Target, the ribonucleotide monophosphatase NagD from Spirochaetota (possibly one domain of it): MKATKETLDHIRKKKAYFVNKPNPLMMRHALRTLGTTYEETIIVGDRMDTDIIAGIESQIETILVLTGVTDEKDMPKFAYAPTFVLESVSEIPQ

Starting binder, a nanobody of 119 residues: EVQLVESGGGVVQPGGSLRLSCAASGSTSGVIFTAWYRQAPGKQRELVALIDSYGGSASADSVKGRFTISRVNAKDTVYLQMNSLRPEDTALYYCYMRQEISGREYEYWGQGTLVTVSS

Here is the predicted structure of the unmutated complex.
Amino acid sequence: MKATKETLDHIRKKKAYFVNKPNPLMMRHALRTLGTTYEETIIVGDRMDTDIIAGIESQIETILVLTGVTDEKDMPKFAYAPTFVLESVSEIPQ
Amino acid sequence: EVQLVESGGGVVQPGGSLRLSCAASGSTSGVIFTAWYRQAPGKQRELVALIDSYGGSASADSVKGRFTISRVNAKDTVYLQMNSLRPEDTALYYCYMRQEISGREYEYWGQGTLVTVSS
């Protein structure tokens, strides 16, 4: 399923940063620094319990990418949601 | 009081590789994260990659899959491995560190190391 043109146009205006193995408390300070420097920042990750929560705790928009083993059906188990969901990192506009 | 010294910059052809090093000295407890920023002439300084004190990292989309930030646990040294370099990666690369001690945050910048990618 492809992202809408409106979603892709919104993301195109943002500087995307890919997170790996974030500790939400420590990464919060780093992401907050990004937010004050680049108001147009969006965080990309593939895990709800680490990547997405780190962005949400920092009040930055988030993209969850669905890799080959990512299961959309588990998303409702979380009390929070990413700003956008994309099928893969290749859909993120340059 | 932290001092950051970058090294590893130089001139390289497109498709080449470089490894930048950032050595920290002084009072390095309480580090929140260490990062690499870059600034090309006439452009805003931009974050390239960062690594937090627990090994979590973030990197810009423009370098995803090409640059890797890492840290040597026994040393206060952070590396940026840069592969598949492109002319648009040409910039002055700065090491940055943010530190928290007793509820106060401090930031430190290195002097920069120049990377030039040209044919």
């Amino acid at each position: 399923m492809k992202a809408t043109k409106e979603t892709l146009d919104h993301i195109r205006k943002k500087k995307a940063y890919f997170v790996n193995k974030p500790n939400p408390l420590m990464m919060r300070h780093a992401l907050r620094t990004l937010g004050t420097t680049y108001e147009e920042t969006i965080i990309v990750g593939d895990r709800m319990d680490t990547d997405i929560i780190a962005g949400i705790e920092s009040q930055i928009e988030t993209i969850l990418v669905l890799t080959g083993v990512t299961d959309e059906k588990d998303m409702p188990k979380f009390a929070y949601a990413p700003t956008f969901v994309l099928e893969s990192v290749s859909e993120i506009p340059q | 009081e932290v001092q950051l010294v970058e090294s590893g910059g130089g001139v390289v052809q497109p498709g080449g590789s470089l490894r930048l090093s950032c050595a920290a000295s002084g009072s390095t407890s309480g580090v929140i994260f260490t990062a690499w920023y870059r600034q090309a002439p006439g452009k805003q300084r931009e974050l390239v990659a960062l690594i937090d004190s627990y090994g979590g990292s973030a990197s810009a989309d423009s370098v995803k899959g090409r640059f890797t930030i890492s840290r040597v646990n026994a040393k206060d040294t952070v590396y940026l491995q840069m592969n598949s370099l492109r002319p648009e990666d040409t910039a002055l690369y700065y090491c940055y560190m943010r530190q928290e001690i007793s509820g106060r945050e401090y930031e430190y910048w290195g002097q920069g190391t120049l990377v030039t990618v040209s044919s």

The site on the target combined a strand, Ala16 to Asn20, with a helix running from Met26 to Leu34 and the loop between them. In the starting design, the binder's Ser57, Ser59 and Asp61 lay along the strand and made backbone-to-backbone hydrogen bonds with the target's Asn20, Phe18 and Ala16, respectively. The binder's Ile32, Phe33 and Leu50 rested against the helix. Nanobody residues are numbered sequentially along the chain, without an antibody numbering scheme. All structures and binding effects described here were computed, and none was measured.

The first candidate was G55D+R98L. Should these mutations be made, the prediction ran, recognition of the target would improve. In CDR3, the binder's Arg98 had only grazed the target's Thr33, whereas the leucine settled against the target's His29. In CDR2, position 55 stayed in marginal contact with the target's Asn20. The pose also shifted: the binder's Phe33 gained contact with Met26 and His29 of the helix, and its Tyr37 formed a hydrogen bond to the backbone of the target's Ala30, while its Ile32 and Leu47 gave up some contacts. A nonpolar side chain plausibly suited a helix bearing Arg32 better than another positive charge did, but neither mutation was tried alone. Both were carried forward.

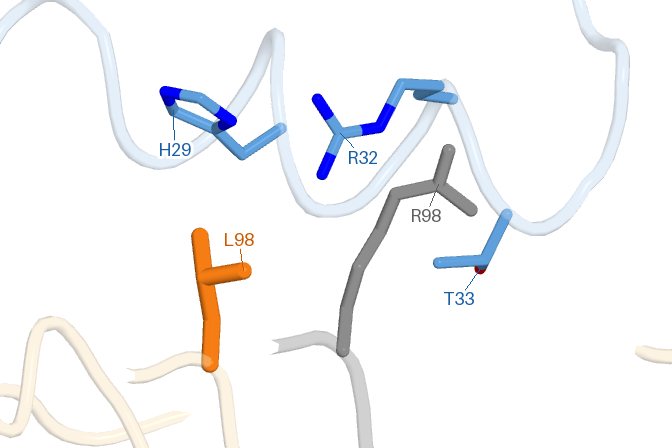
R98L beside the target's His29, Arg32 and Thr33, with the old side chain in gray, the new one in orange and the target's residues in blue. Only one of the repeated predictions is pictured each time, with dashes for its possible hydrogen bonds; the text goes by what most predictions agree on, which may be fewer bonds.

When G56L+E105Y was introduced into the best design so far, predicted binding was greatly weakened. The binder's Gly56, in CDR2, had sat lightly against the target's Asn20, Lys21 and Met26, and its Glu105, in CDR3, had formed a salt bridge with the target's Arg32. The candidate could not be placed reliably on the target, so its contacts were unknown. Leucine may have crowded the target's loop, and tyrosine could not supply the charge for the salt bridge. Either could have been responsible, and the pair was discarded.

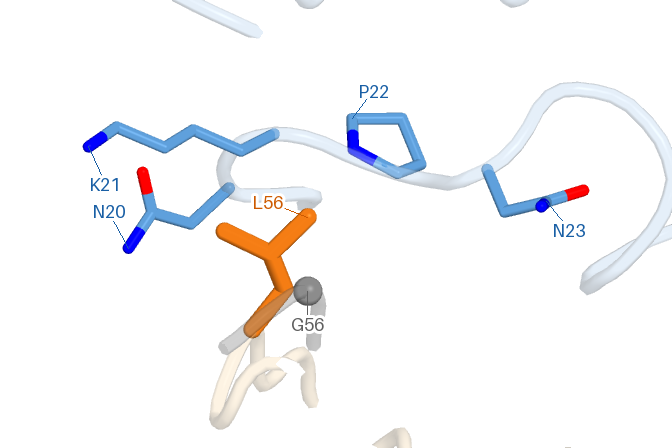
G56L, with the variant laid onto the earlier design's pose, near the target's Asn20, Lys21, Pro22 and Asn23.

In terms of modelled binding, S59P made the binder far inferior to the best design so far. Ser59, in CDR2, had been hydrogen bonded through its backbone to that of the target's Phe18. With proline the bond was gone, the binder adopted a different pose, and the residue merely brushed the target's Ala16, Phe18 and Leu34. Proline has no amide hydrogen to donate, and its ring restricts the backbone, so it probably disrupted the pairing with the strand. Serine was kept.

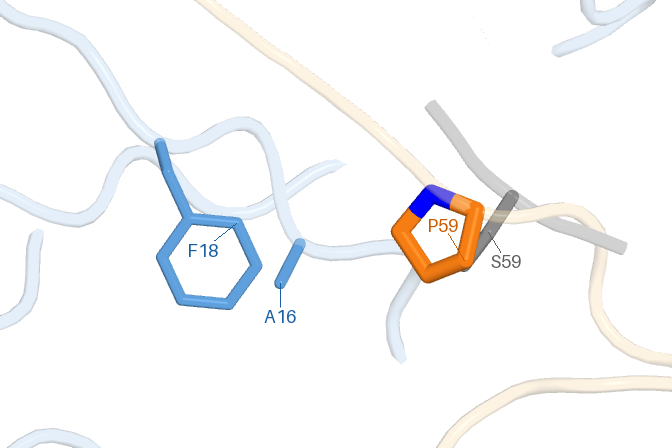
S59P near the target's Ala16 and Phe18, with the old binder laid onto the new pose.

One would expect the S59G variant, compared with the best design so far, to bind the target about as tightly. Glycine removed the side chain altogether, yet the backbone hydrogen bond to the target's Phe18 survived. Taken with the proline result, this suggested that the main chain mattered at this position and that the serine hydroxyl added little. The mutation was not adopted.

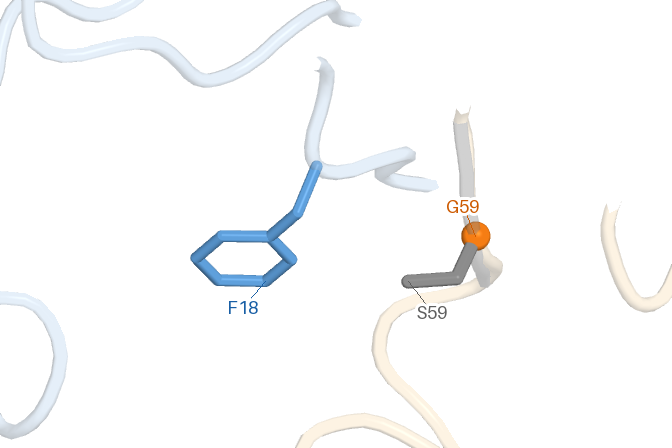
S59G beside the target's Phe18.

Should G56N be made, recognition of the target was predicted to deteriorate. Where glycine had barely reached the target's loop, asparagine pressed against its Lys21. Elsewhere, the binder's Arg45 lost a hydrogen bond to the backbone of the target's Thr33, and its Trp109 lost contact with the same residue. A new local contact thus came with losses at the far end of the helix, perhaps because the added side chain nudged the binder out of position. Glycine stayed.

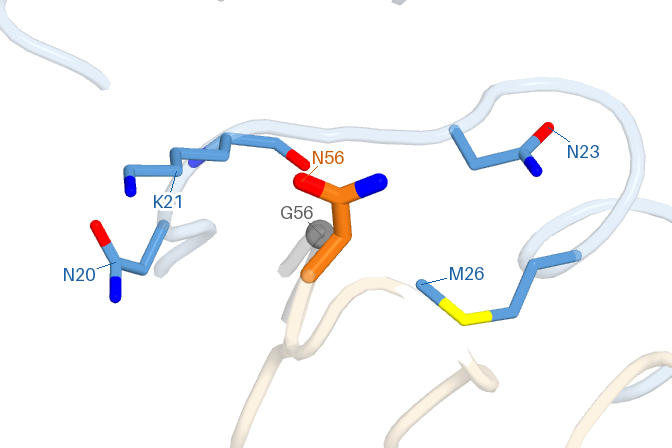
G56N among the target's Asn20, Lys21, Asn23 and Met26.

When S57N was introduced, computed binding to the target improved. Both serine and asparagine at this CDR2 position made the backbone hydrogen bond with the target's Asn20, and no other contact was gained or lost. The contacts therefore did not explain the gain. Asparagine may have favored the local backbone shape, though that was conjecture. S57N joined the best design so far.

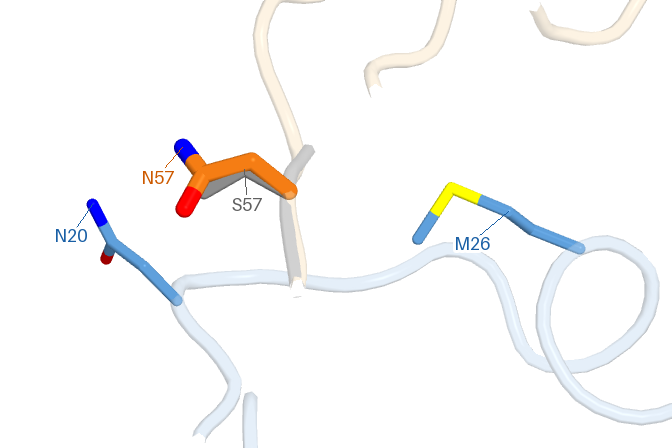
S57N beside the target's Asn20 and Met26.

As a binder of the target, the F33V candidate was predicted to be inferior to the best design so far. Phe33, in CDR1, had spread across Met26, His29 and Ala30 of the target's helix, while valine only just reached His29. The binder's Ile32, Leu47 and Leu50 picked up contacts with the target's Leu25, Leu34 and Ala30, respectively. However, its Tyr37 lost the hydrogen bond to Ala30, and both its Tyr37 and Arg45 came away from Leu34. Valine, short and branched close to the backbone, was probably unable to span the gap to the helix. It was rejected.

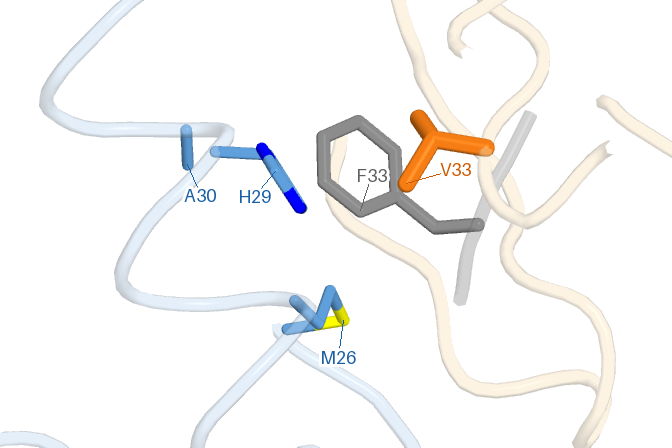
F33V facing the target's Met26, His29 and Ala30.

The L50V+S59R variant was expected to bind the target more tightly than the best design so far. Both mutations lay in CDR2 and preserved the existing interactions: valine still leaned on the target's Met26, and arginine kept the backbone bond to its Phe18. The one addition was a contact between the binder's Asp52 and the target's Asn23. A smaller residue at position 50 might have let CDR2 settle closer, but the credit could not be divided between the mutations. They were carried forward together.

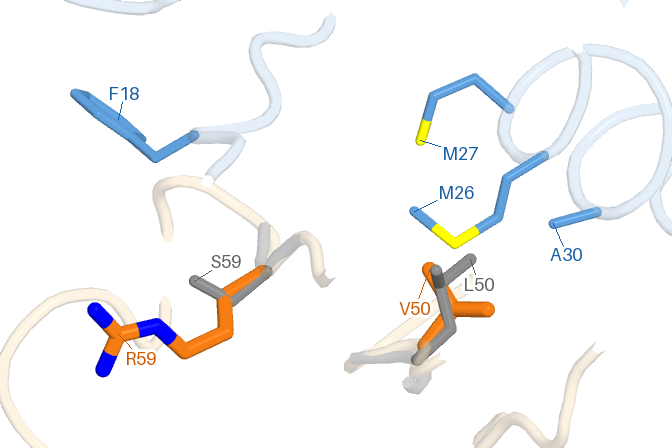
S59R and L50V with the target's Phe18, Met26, Met27 and Ala30.

With F33L, the calculations indicated that recognition of the target would improve. Leucine retained phenylalanine's contacts with the target's Met26 and His29 and gave up the one with Ala30, which the binder's Val50 now touched. Leucine reaches farther than valine and is less bulky than phenylalanine, so it may have met the helix while leaving room for its neighbor. This candidate became the best design so far.

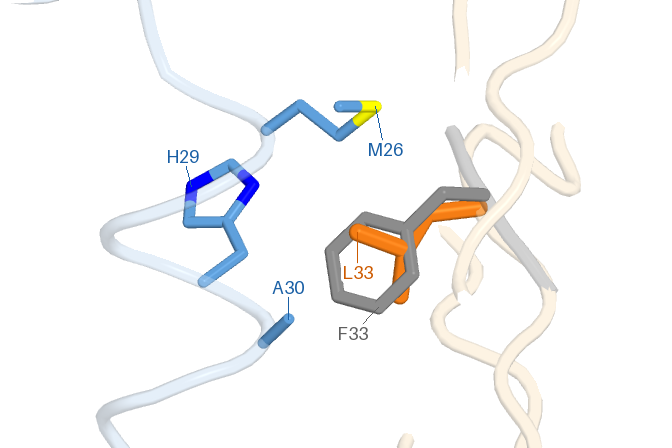
F33L against the target's Met26, His29 and Ala30.

When G56P was introduced, modelled binding was severely weakened. Gly56 had been skimming the target's Asn20, Lys21, Pro22 and Met26, and with proline no dependable arrangement of the complex emerged. Glycine is the smallest residue and can take backbone angles that others resist. Since both asparagine and proline had fared poorly as single mutations, the position probably required that small size, that freedom, or both. The mutation was dropped.

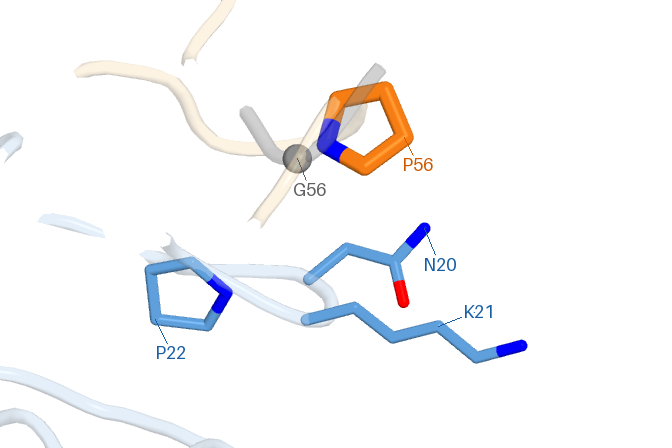
G56P, with the variant laid onto the earlier design's pose, near the target's Asn20, Lys21 and Pro22.

In terms of predicted binding, A58M+E105W left the binder far inferior to the best design so far. Ala58, in CDR2, had nestled against Val19 of the target's strand. The candidate took a different pose, in which methionine lay among the target's Lys15, Tyr17, Leu31 and Leu34. Tryptophan at position 105 met the target's His29, and the salt bridge to Arg32 was gone. Methionine may have been too long for alanine's place, or the lost charge may have mattered. Neither mutation was kept.

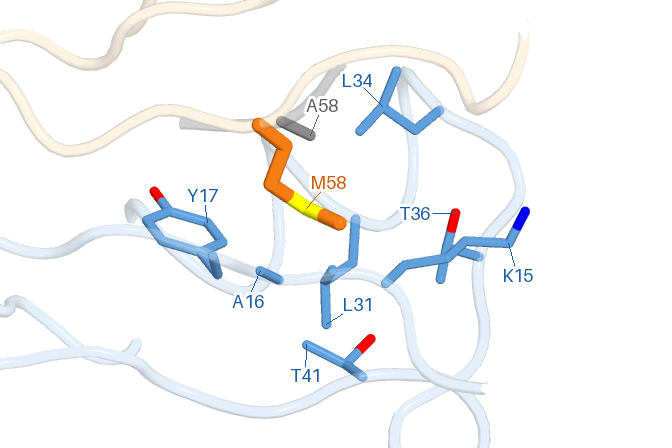
A58M, with the old binder laid onto the new pose, near target residues including Lys15, Tyr17, Leu31 and Leu34.

One would expect the E107R variant to bind about as tightly as the best design so far. Glu107, in CDR3, had made only glancing contact with the target's Arg32 and Thr33. The mutation brought a positive charge close to Arg32, which would ordinarily be unfavorable. Both arginine side chains are long and flexible, however, and at the edge of an interface water may have screened the repulsion. Glutamate was retained.

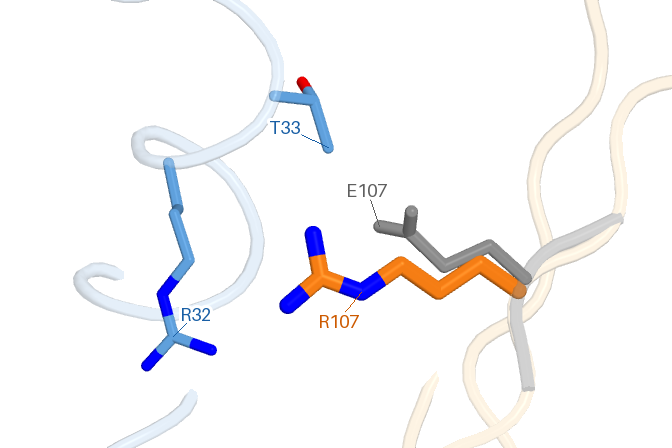
E107R near the target's Arg32 and Thr33.

Should R59N+L98V be made, recognition of the target was expected to deteriorate. Asparagine preserved the backbone bond to the target's Phe18, but valine only grazed the target's His29 and Arg32, where leucine had sat firmly against His29. The binder's Glu105 gained a hydrogen bond to His29 and its Glu107 a salt bridge with Arg32, while its Arg45 lost the bond to the backbone of the target's Thr33. The shorter reach at position 98 was a plausible cause, although it was not isolated. The pair was set aside.

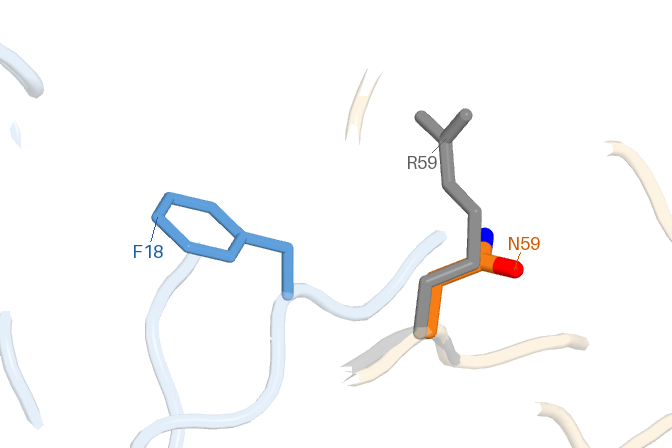
R59N beside the target's Phe18.

When R59P was introduced, predicted binding to the target was weakened. As with the earlier proline at this position, the backbone bond to the target's Phe18 disappeared and the pose changed, leaving only faint contact with its Phe18 and Leu34. Seeing the same loss in another sequence background strengthened the inference that strand pairing needed an ordinary backbone here. Arginine remained.

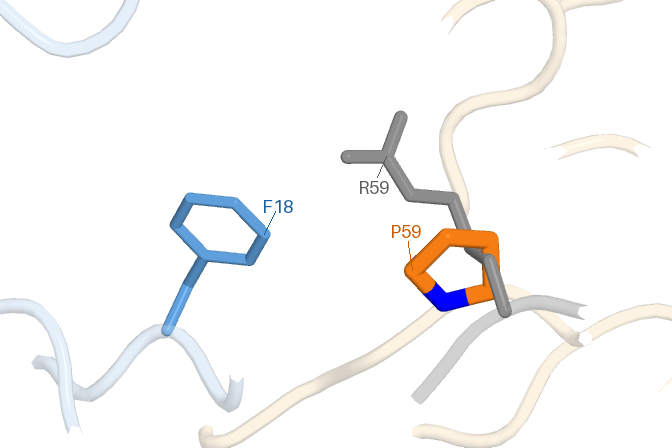
R59P near the target's Phe18, with the old binder laid onto the new pose.

By the computed comparison, V50F+G56I made the binder far inferior to the best design so far. Val50 had fitted against Met26 and Ala30 of the target's helix, and Gly56 had lain lightly along its loop. The model found no trustworthy placement for the candidate. Both mutations added bulk, and the result agreed with the other replacements of Gly56, so it said little about phenylalanine at position 50 by itself. Both were discarded.

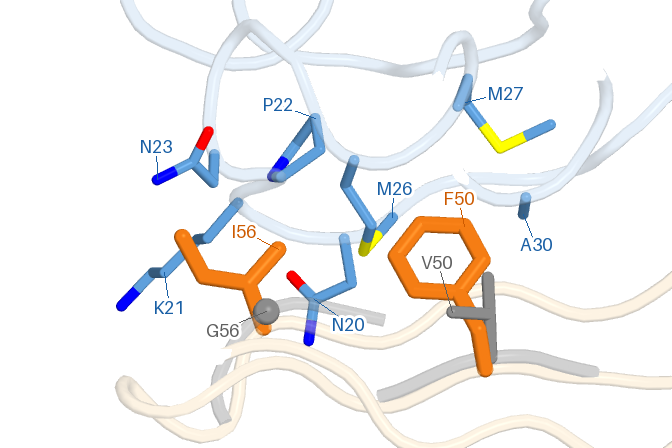
G56I and V50F, with the variant laid onto the earlier design's pose, near the target's Asn20 to Asn23, Met26, Met27 and Ala30.

The R59K variant was expected to bind the target about as tightly as the best design so far. Lysine kept both the positive charge and the backbone bond to the target's Phe18, so arginine's guanidinium group appeared to offer nothing special. The mutation was not adopted.

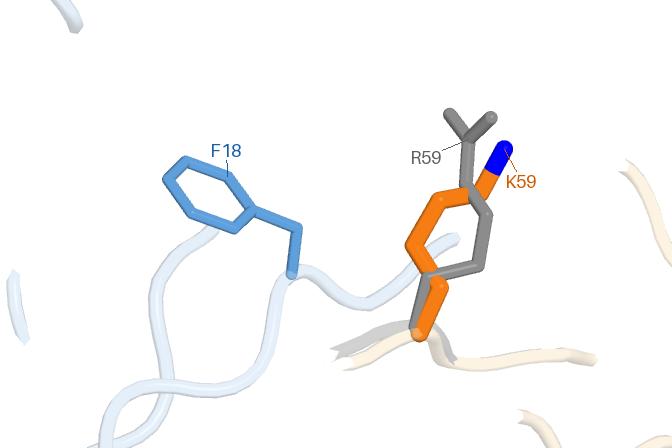
R59K beside the target's Phe18.

The best design overall carried F33L+L50V+G55D+S57N+S59R+R98L. It was predicted to bind far better than the starting design, and its interface was modelled with confidence.

Final sequence: EVQLVESGGGVVQPGGSLRLSCAASGSTSGVILTAWYRQAPGKQRELVAVIDSYDGNARADSVKGRFTISRVNAKDTVYLQMNSLRPEDTALYYCYMLQEISGREYEYWGQGTLVTVSS

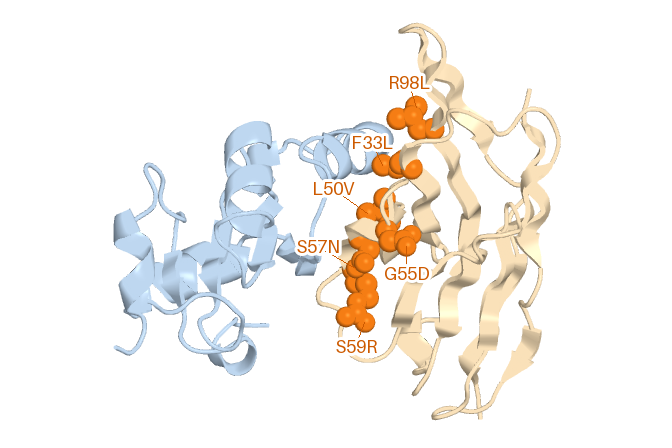
The whole final complex, with the target in pale blue, the binder in pale orange and the side chains that differ from the start as orange spheres.

Along the target's strand, the predictions favored backbone pairing from binder positions 57, 59 and 61 to Asn20, Phe18 and Ala16. Asparagine was preferred to serine at 57, and position 59 tolerated very different side chains but not proline. Glycine was favored at 56, where every candidate with a replacement fared worse. Alanine at 58, against the target's Val19, was the safer choice, though its only alternative came with another mutation.

Against the target's helix, the predictions favored nonpolar side chains of moderate size. Leucine at binder position 33 did better than phenylalanine, which did better than valine. Valine at 50 and leucine at 98 covered the target's Met26, Ala30 and His29, although each arrived in a pair of mutations, as did aspartate at 55. The binder's Tyr37, Arg45, Tyr96 and Trp109 held the end of the helix around Thr33 and Leu34. Its Glu105 paired with the target's Arg32 and seemed worth keeping, on evidence from double mutations only, while reversing the charge at 107 made little difference. The changes most clearly disfavored were proline at 59, any of the side chains tried at 56, and a side chain too short to reach the helix from 33.